A minibinder against an actinomycete polyketide cyclase

A glutamate on a strand of the target, a polyketide cyclase from Actinomycetes, marks this site: two helices of the starting 85-residue minibinder meet it, and also lie across the hydrophobic side chains nearby. Every structure and binding effect described here is computed rather than measured.

Target sequence: MNGQPGATREFTIVRELEAPRELVFRAWTDPEHLTRWFGPRGCSTPRASIATDVRPGGTWRATMVLDETGQEFPTGGFYLEVREPERLVLTWREPGGDDESVVTVVLADLGEGRTAMTFHQAGFTTEETRRGVHEGWSSAFDRLCEHVTDPEGKSA

Starting binder: MTSDELLDPEAIAAAARQAARRVRIAVRFMLSEGADRDGLIQEFAGGYAGYRLPPEATPEQVQRFKDVFEAELRRVIAELDEEAR

The binder's second helix covers target residues Val89, Val102, Thr104 and His120. Its third helix rests on Phe78 and Leu80 and forms a salt bridge with that glutamate, Glu100. Each design makes one mutation in the incumbent, the best binder so far, and is compared with it.

1. Consider histidine in place of Phe44, which is predicted to worsen binding. The phenylalanine, on the third helix, lies against the target's Leu80 and Val89, whereas the variant cannot be placed reliably. A smaller, polar ring probably suits these aliphatic partners less well. The starting binder remains the incumbent.

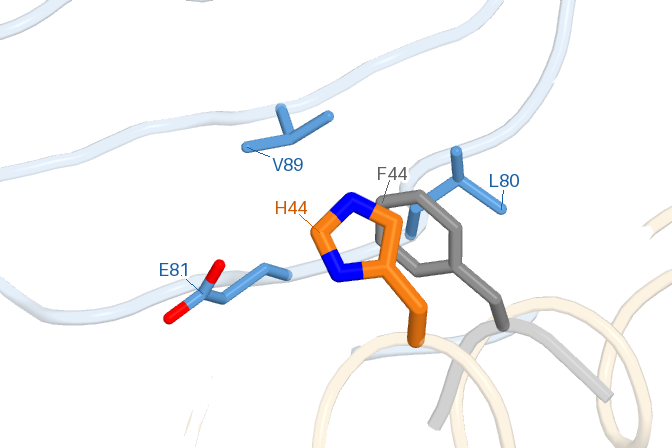
Histidine (orange) in place of Phe44 (gray), with target residues Leu80, Glu81 and Val89 (blue). Throughout, dashed lines are the polar contacts of just the one model drawn; the description keeps to bonds found in a majority of the models.

2. If the binder takes on isoleucine in place of Ala26, its engagement with the target is expected to be impaired. This second-helix alanine sits against the target's Val102. Isoleucine also reaches Glu100 and Ser101, but the binder lies differently, suggesting that the branched side chain does not fit the original arrangement. Alanine stays.

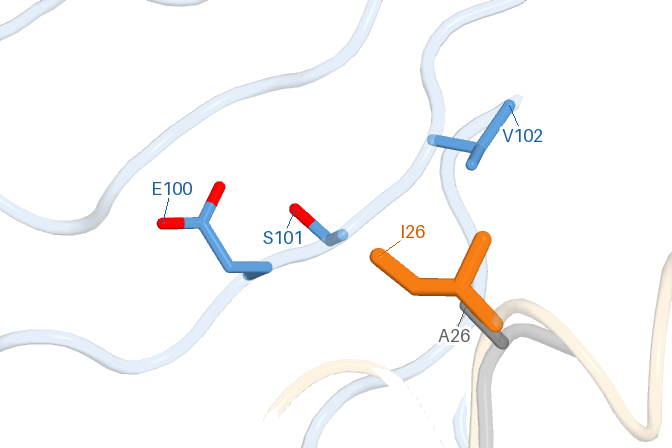
Isoleucine in place of Ala26 beside target Glu100, Ser101 and Val102, with the old binder superposed on the new pose.

3. My prediction is that methionine in place of Phe44 greatly weakens binding. The ring's contacts with target Leu80 and Val89 give way to an uncertain placement of the whole binder. Hydrophobicity alone seems insufficient here, and a flat, rigid shape may matter. Phenylalanine is retained.

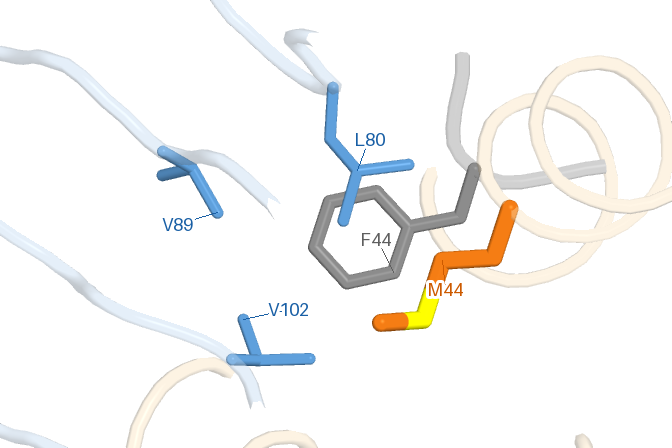
Methionine in place of Phe44, with target Leu80, Val89 and Val102.

4. When histidine in place of Met30 is modeled, the complex is destabilized. Methionine extends from the second helix to the target's Val89, and the variant finds no dependable docking. A stiff, polar ring is presumably a poor substitute for a flexible, nonpolar chain, and the incumbent stands.

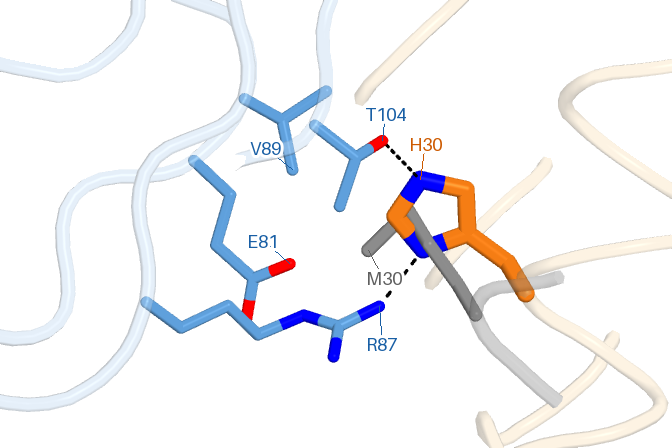
Histidine in place of Met30, with target Glu81, Arg87, Val89 and Thr104.

5. With glutamate in place of Met30, the binder is predicted to bind far more loosely. No trustworthy complex emerges, but the mutation would put a charge where methionine meets the target's Val89, near its acidic Glu81. Desolvation and repulsion could both contribute. Methionine stays.

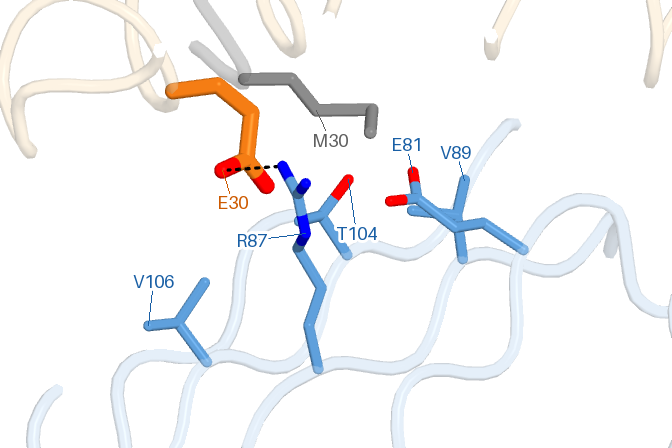
Glutamate in place of Met30, with target Glu81, Arg87, Val89, Thr104 and Val106.

6. Consider aspartate in place of Ala35, which makes computed binding much worse. This loop alanine only grazes the target's Arg87, and the variant's position is unresolved. The contacts do not explain the loss, since an acid near arginine looks reasonable. The mutation is dropped.

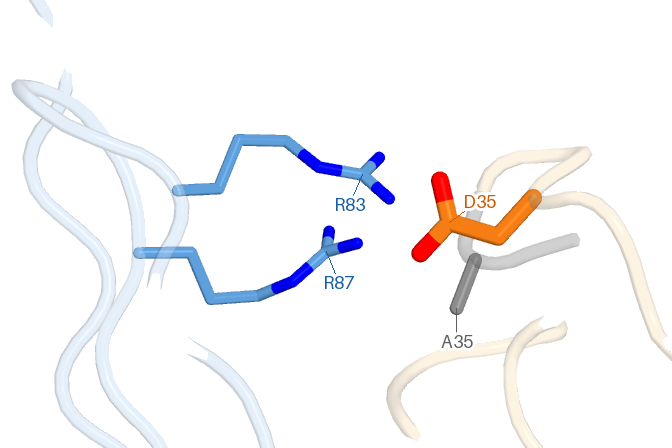
Aspartate in place of Ala35, overlaid on the earlier pose, with target Arg83 and Arg87.

7. If the binder takes on tyrosine in place of Ile25, its engagement is expected to be enhanced. The second-helix isoleucine contacts the target's Glu10 and Ala122, while tyrosine merely brushes His120 and Ala122. Elsewhere, binder Met30 gains contact with target Thr104, and binder Tyr51 loses its hydrogen bond to target Arg93. These exchanges offer no clear reason for the gain, but this design becomes the incumbent.

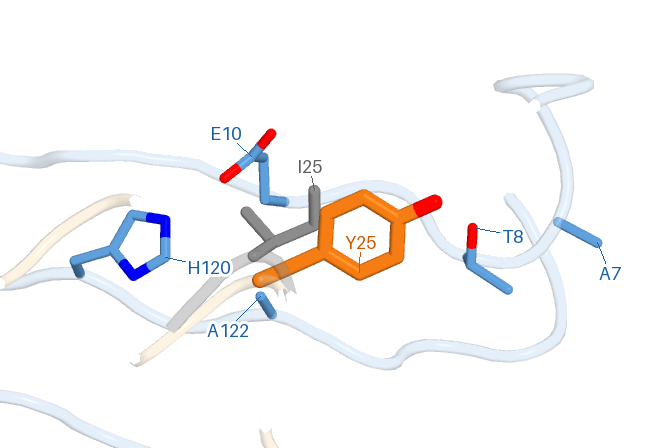
Tyrosine in place of Ile25, with target Ala7, Thr8, Glu10, His120 and Ala122.

8. My prediction is that isoleucine in place of Phe29 strengthens binding. The second-helix phenylalanine covers the target's Thr104, Thr118 and His120, whereas isoleucine just skims Arg87 and Val106 as the binder shifts. Binder Arg22 now leans on target Val102 and Gly123, and binder Val23 also meets Val102. In exchange, binder Ala26 leaves Val102, Met30 leaves target Val89, and Arg28 gives up its salt bridge to target Glu10. The smaller side chain may let the whole helix seat better. The mutation is carried forward.

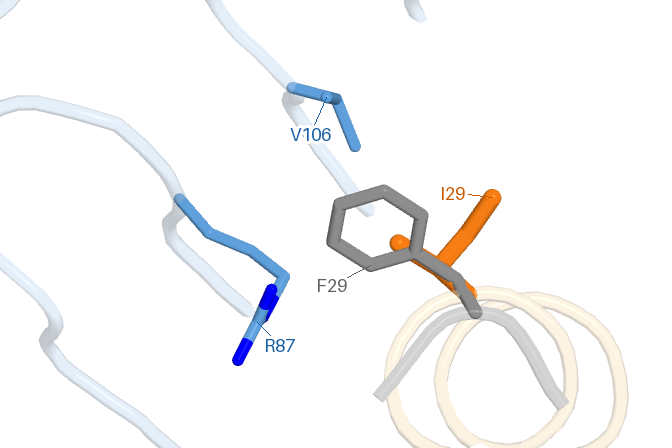
Isoleucine in place of Phe29 beside target Arg87 and Val106, with the old binder superposed on the new pose.

9. With tryptophan in place of Tyr51, the binder is predicted to bind more tightly. In the incumbent, this third-helix tyrosine touches the target's Gly57 and Phe78. Tryptophan spreads over Thr59, Gly77, Phe78 and Arg93 and hydrogen-bonds to Glu100, so its broader ring and NH donor plausibly explain the gain. Binder Arg22 also trades its contact with target Val102 for a hydrogen bond to the Gly123 backbone, while binder Met30 comes away from target Arg87. This is the new incumbent.

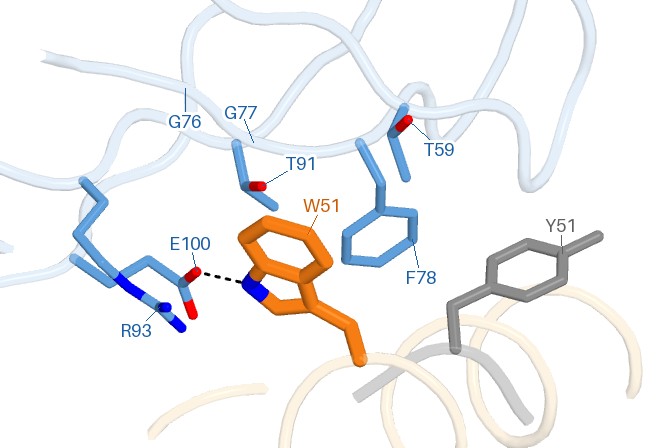
Tryptophan in place of Tyr51, with target Thr59, Gly76, Gly77, Phe78, Thr91, Arg93 and Glu100.

10. When histidine in place of Tyr25 is modeled, the complex is strongly destabilized. The tyrosine by now rests on the target's Thr104 and His120, and histidine keeps both partners, so the contacts alone do not account for the difference. The smaller, more polar ring may cover them less effectively. Tyrosine is retained.

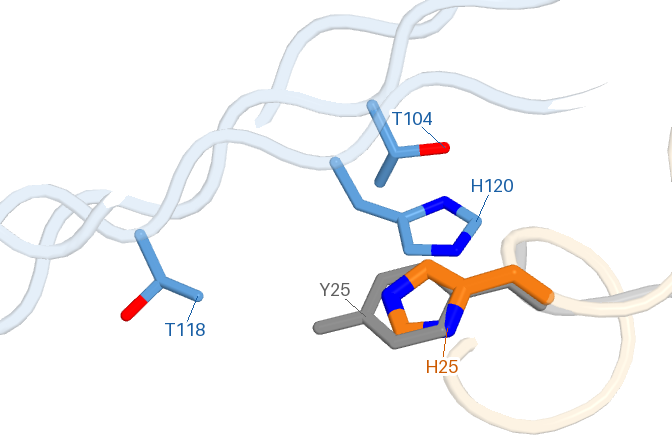
Histidine in place of Tyr25, with target Thr104, Thr118 and His120.

11. Consider glycine in place of Arg52, which sharply worsens predicted binding. This arginine supplies the third helix's salt bridge to target Glu100, and the variant has no convincing bound position. Losing the charge pair is a likely cause, though glycine may also loosen the helix. The incumbent is unchanged.

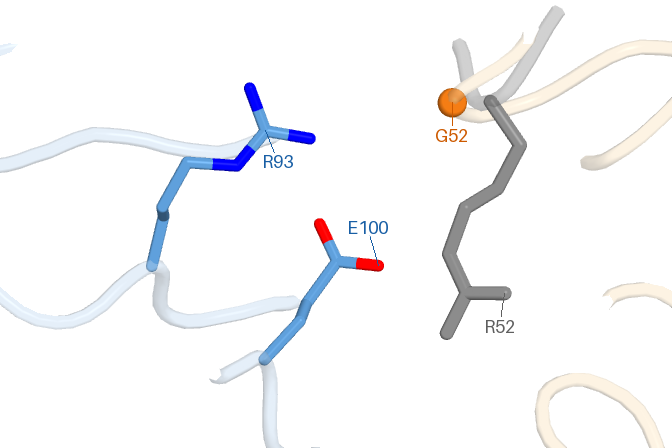
Glycine in place of Arg52, overlaid on the earlier pose, with target Arg93 and Glu100.

12. If the binder takes on tryptophan in place of Phe44, its engagement is expected to be roughly preserved. Phenylalanine sits against the target's Leu80, while tryptophan makes only glancing contact with Leu80 and Glu81. Binder Trp51 exchanges target Thr59 for Pro56 and Gly57, binder Tyr48 leaves target Thr91, and binder Arg22 regains Val102 but loses its Gly123 hydrogen bond. A larger aromatic seems tolerated through offsetting adjustments. With no advantage, it is not adopted.

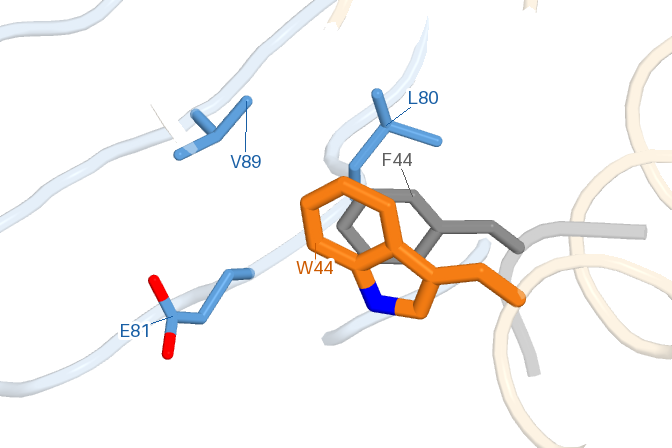
Tryptophan in place of Phe44, with target Leu80, Glu81 and Val89.

13. My prediction is that arginine in place of Glu33 weakens binding severely. This second-helix glutamate forms salt bridges with the target's Arg83 and Arg87, despite lying near its Glu86. The variant cannot be docked with any certainty. Reversing the charge probably turns two attractions into repulsions, outweighing any help from Glu86. Glutamate stays.

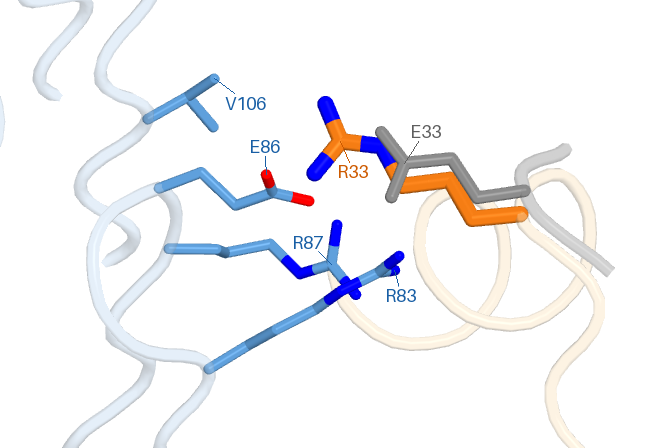
Arginine in place of Glu33, overlaid on the earlier pose, with target Arg83, Glu86, Arg87 and Val106.

14. When asparagine in place of Tyr25 is modeled, the complex is greatly destabilized. Tyrosine's ring lies over target Thr104 and His120, while the asparagine variant yields no reliable arrangement. Together with the histidine result, this suggests that hydrogen-bonding ability cannot replace a broad ring here. The incumbent holds.

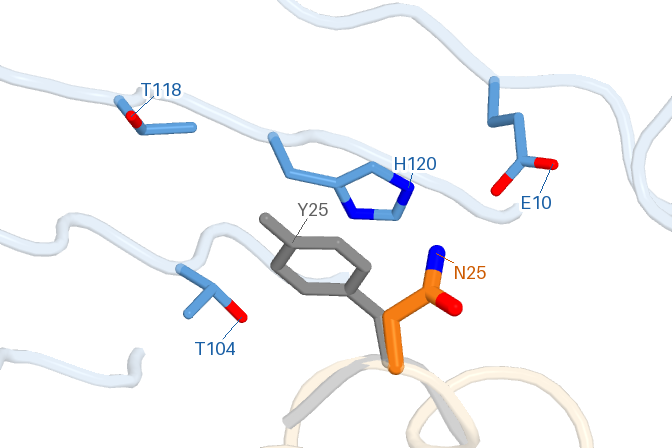
Asparagine in place of Tyr25, overlaid on the earlier pose, with target Glu10, Thr104, Thr118 and His120.

15. With asparagine in place of Arg52, the binder is predicted to bind much more loosely. A hydrogen bond to target Arg93 replaces the salt bridge to Glu100, and binder Arg22 loses its bond to the target's Gly123 backbone. As with glycine, the result points to a need for a long, positive side chain. Arginine is kept.

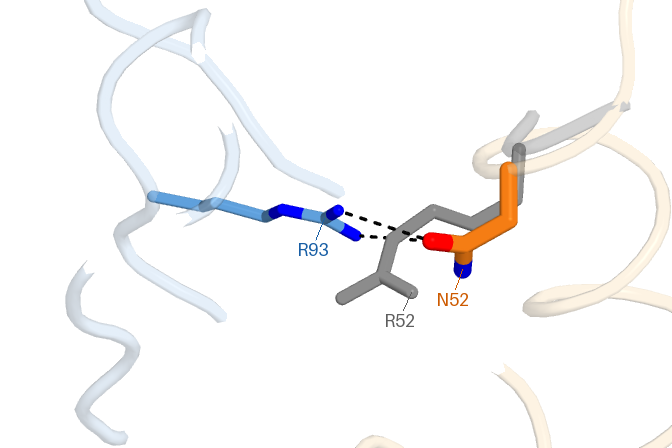
Asparagine in place of Arg52 beside target Arg93, with the old binder superposed on the new pose.

The best binder overall is design 9, combining tyrosine in place of Ile25, isoleucine in place of Phe29 and tryptophan in place of Tyr51. It is predicted to bind far better than the start, and its interface is modeled with confidence.

Final binder: MTSDELLDPEAIAAAARQAARRVRYAVRIMLSEGADRDGLIQEFAGGYAGWRLPPEATPEQVQRFKDVFEAELRRVIAELDEEAR

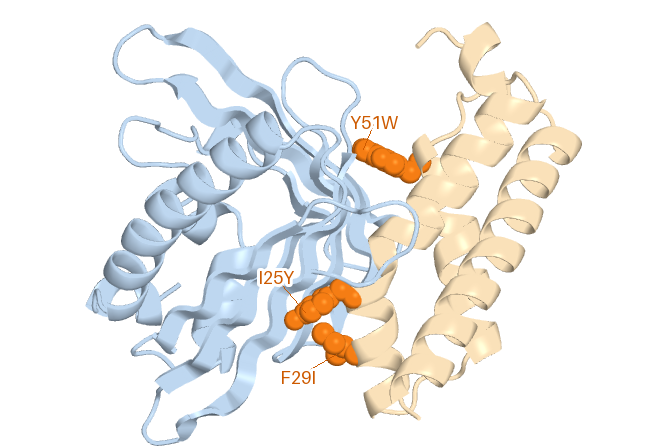
The final complex, with the target pale blue, the binder pale orange and the side chains that differ from the start as orange spheres.

On the binder's third helix, the predictions favor aromatic side chains over the target's Phe78 and Leu80: phenylalanine or tryptophan at 44 and tryptophan at 51, alongside the unvaried Tyr48. On the second helix, they favor tyrosine at 25 against target Thr104 and His120, and isoleucine over phenylalanine at 29. Small Ala26 and nonpolar Met30 are also preferred, although both are varied only before the binder shifts and end up against target Val89 and Glu81, respectively.

Complementary charges flank this packing. Binder Arg52 pairs with target Glu100, and binder Glu33 with target Arg83 and Arg87, while the binder's unvaried Arg22 hydrogen-bonds to the target backbone. The predictions argue against breaking those charge pairs, and against smaller polar residues at 25, branched bulk at 26, histidine or glutamate at 30, aspartate at 35, and histidine or methionine at 44.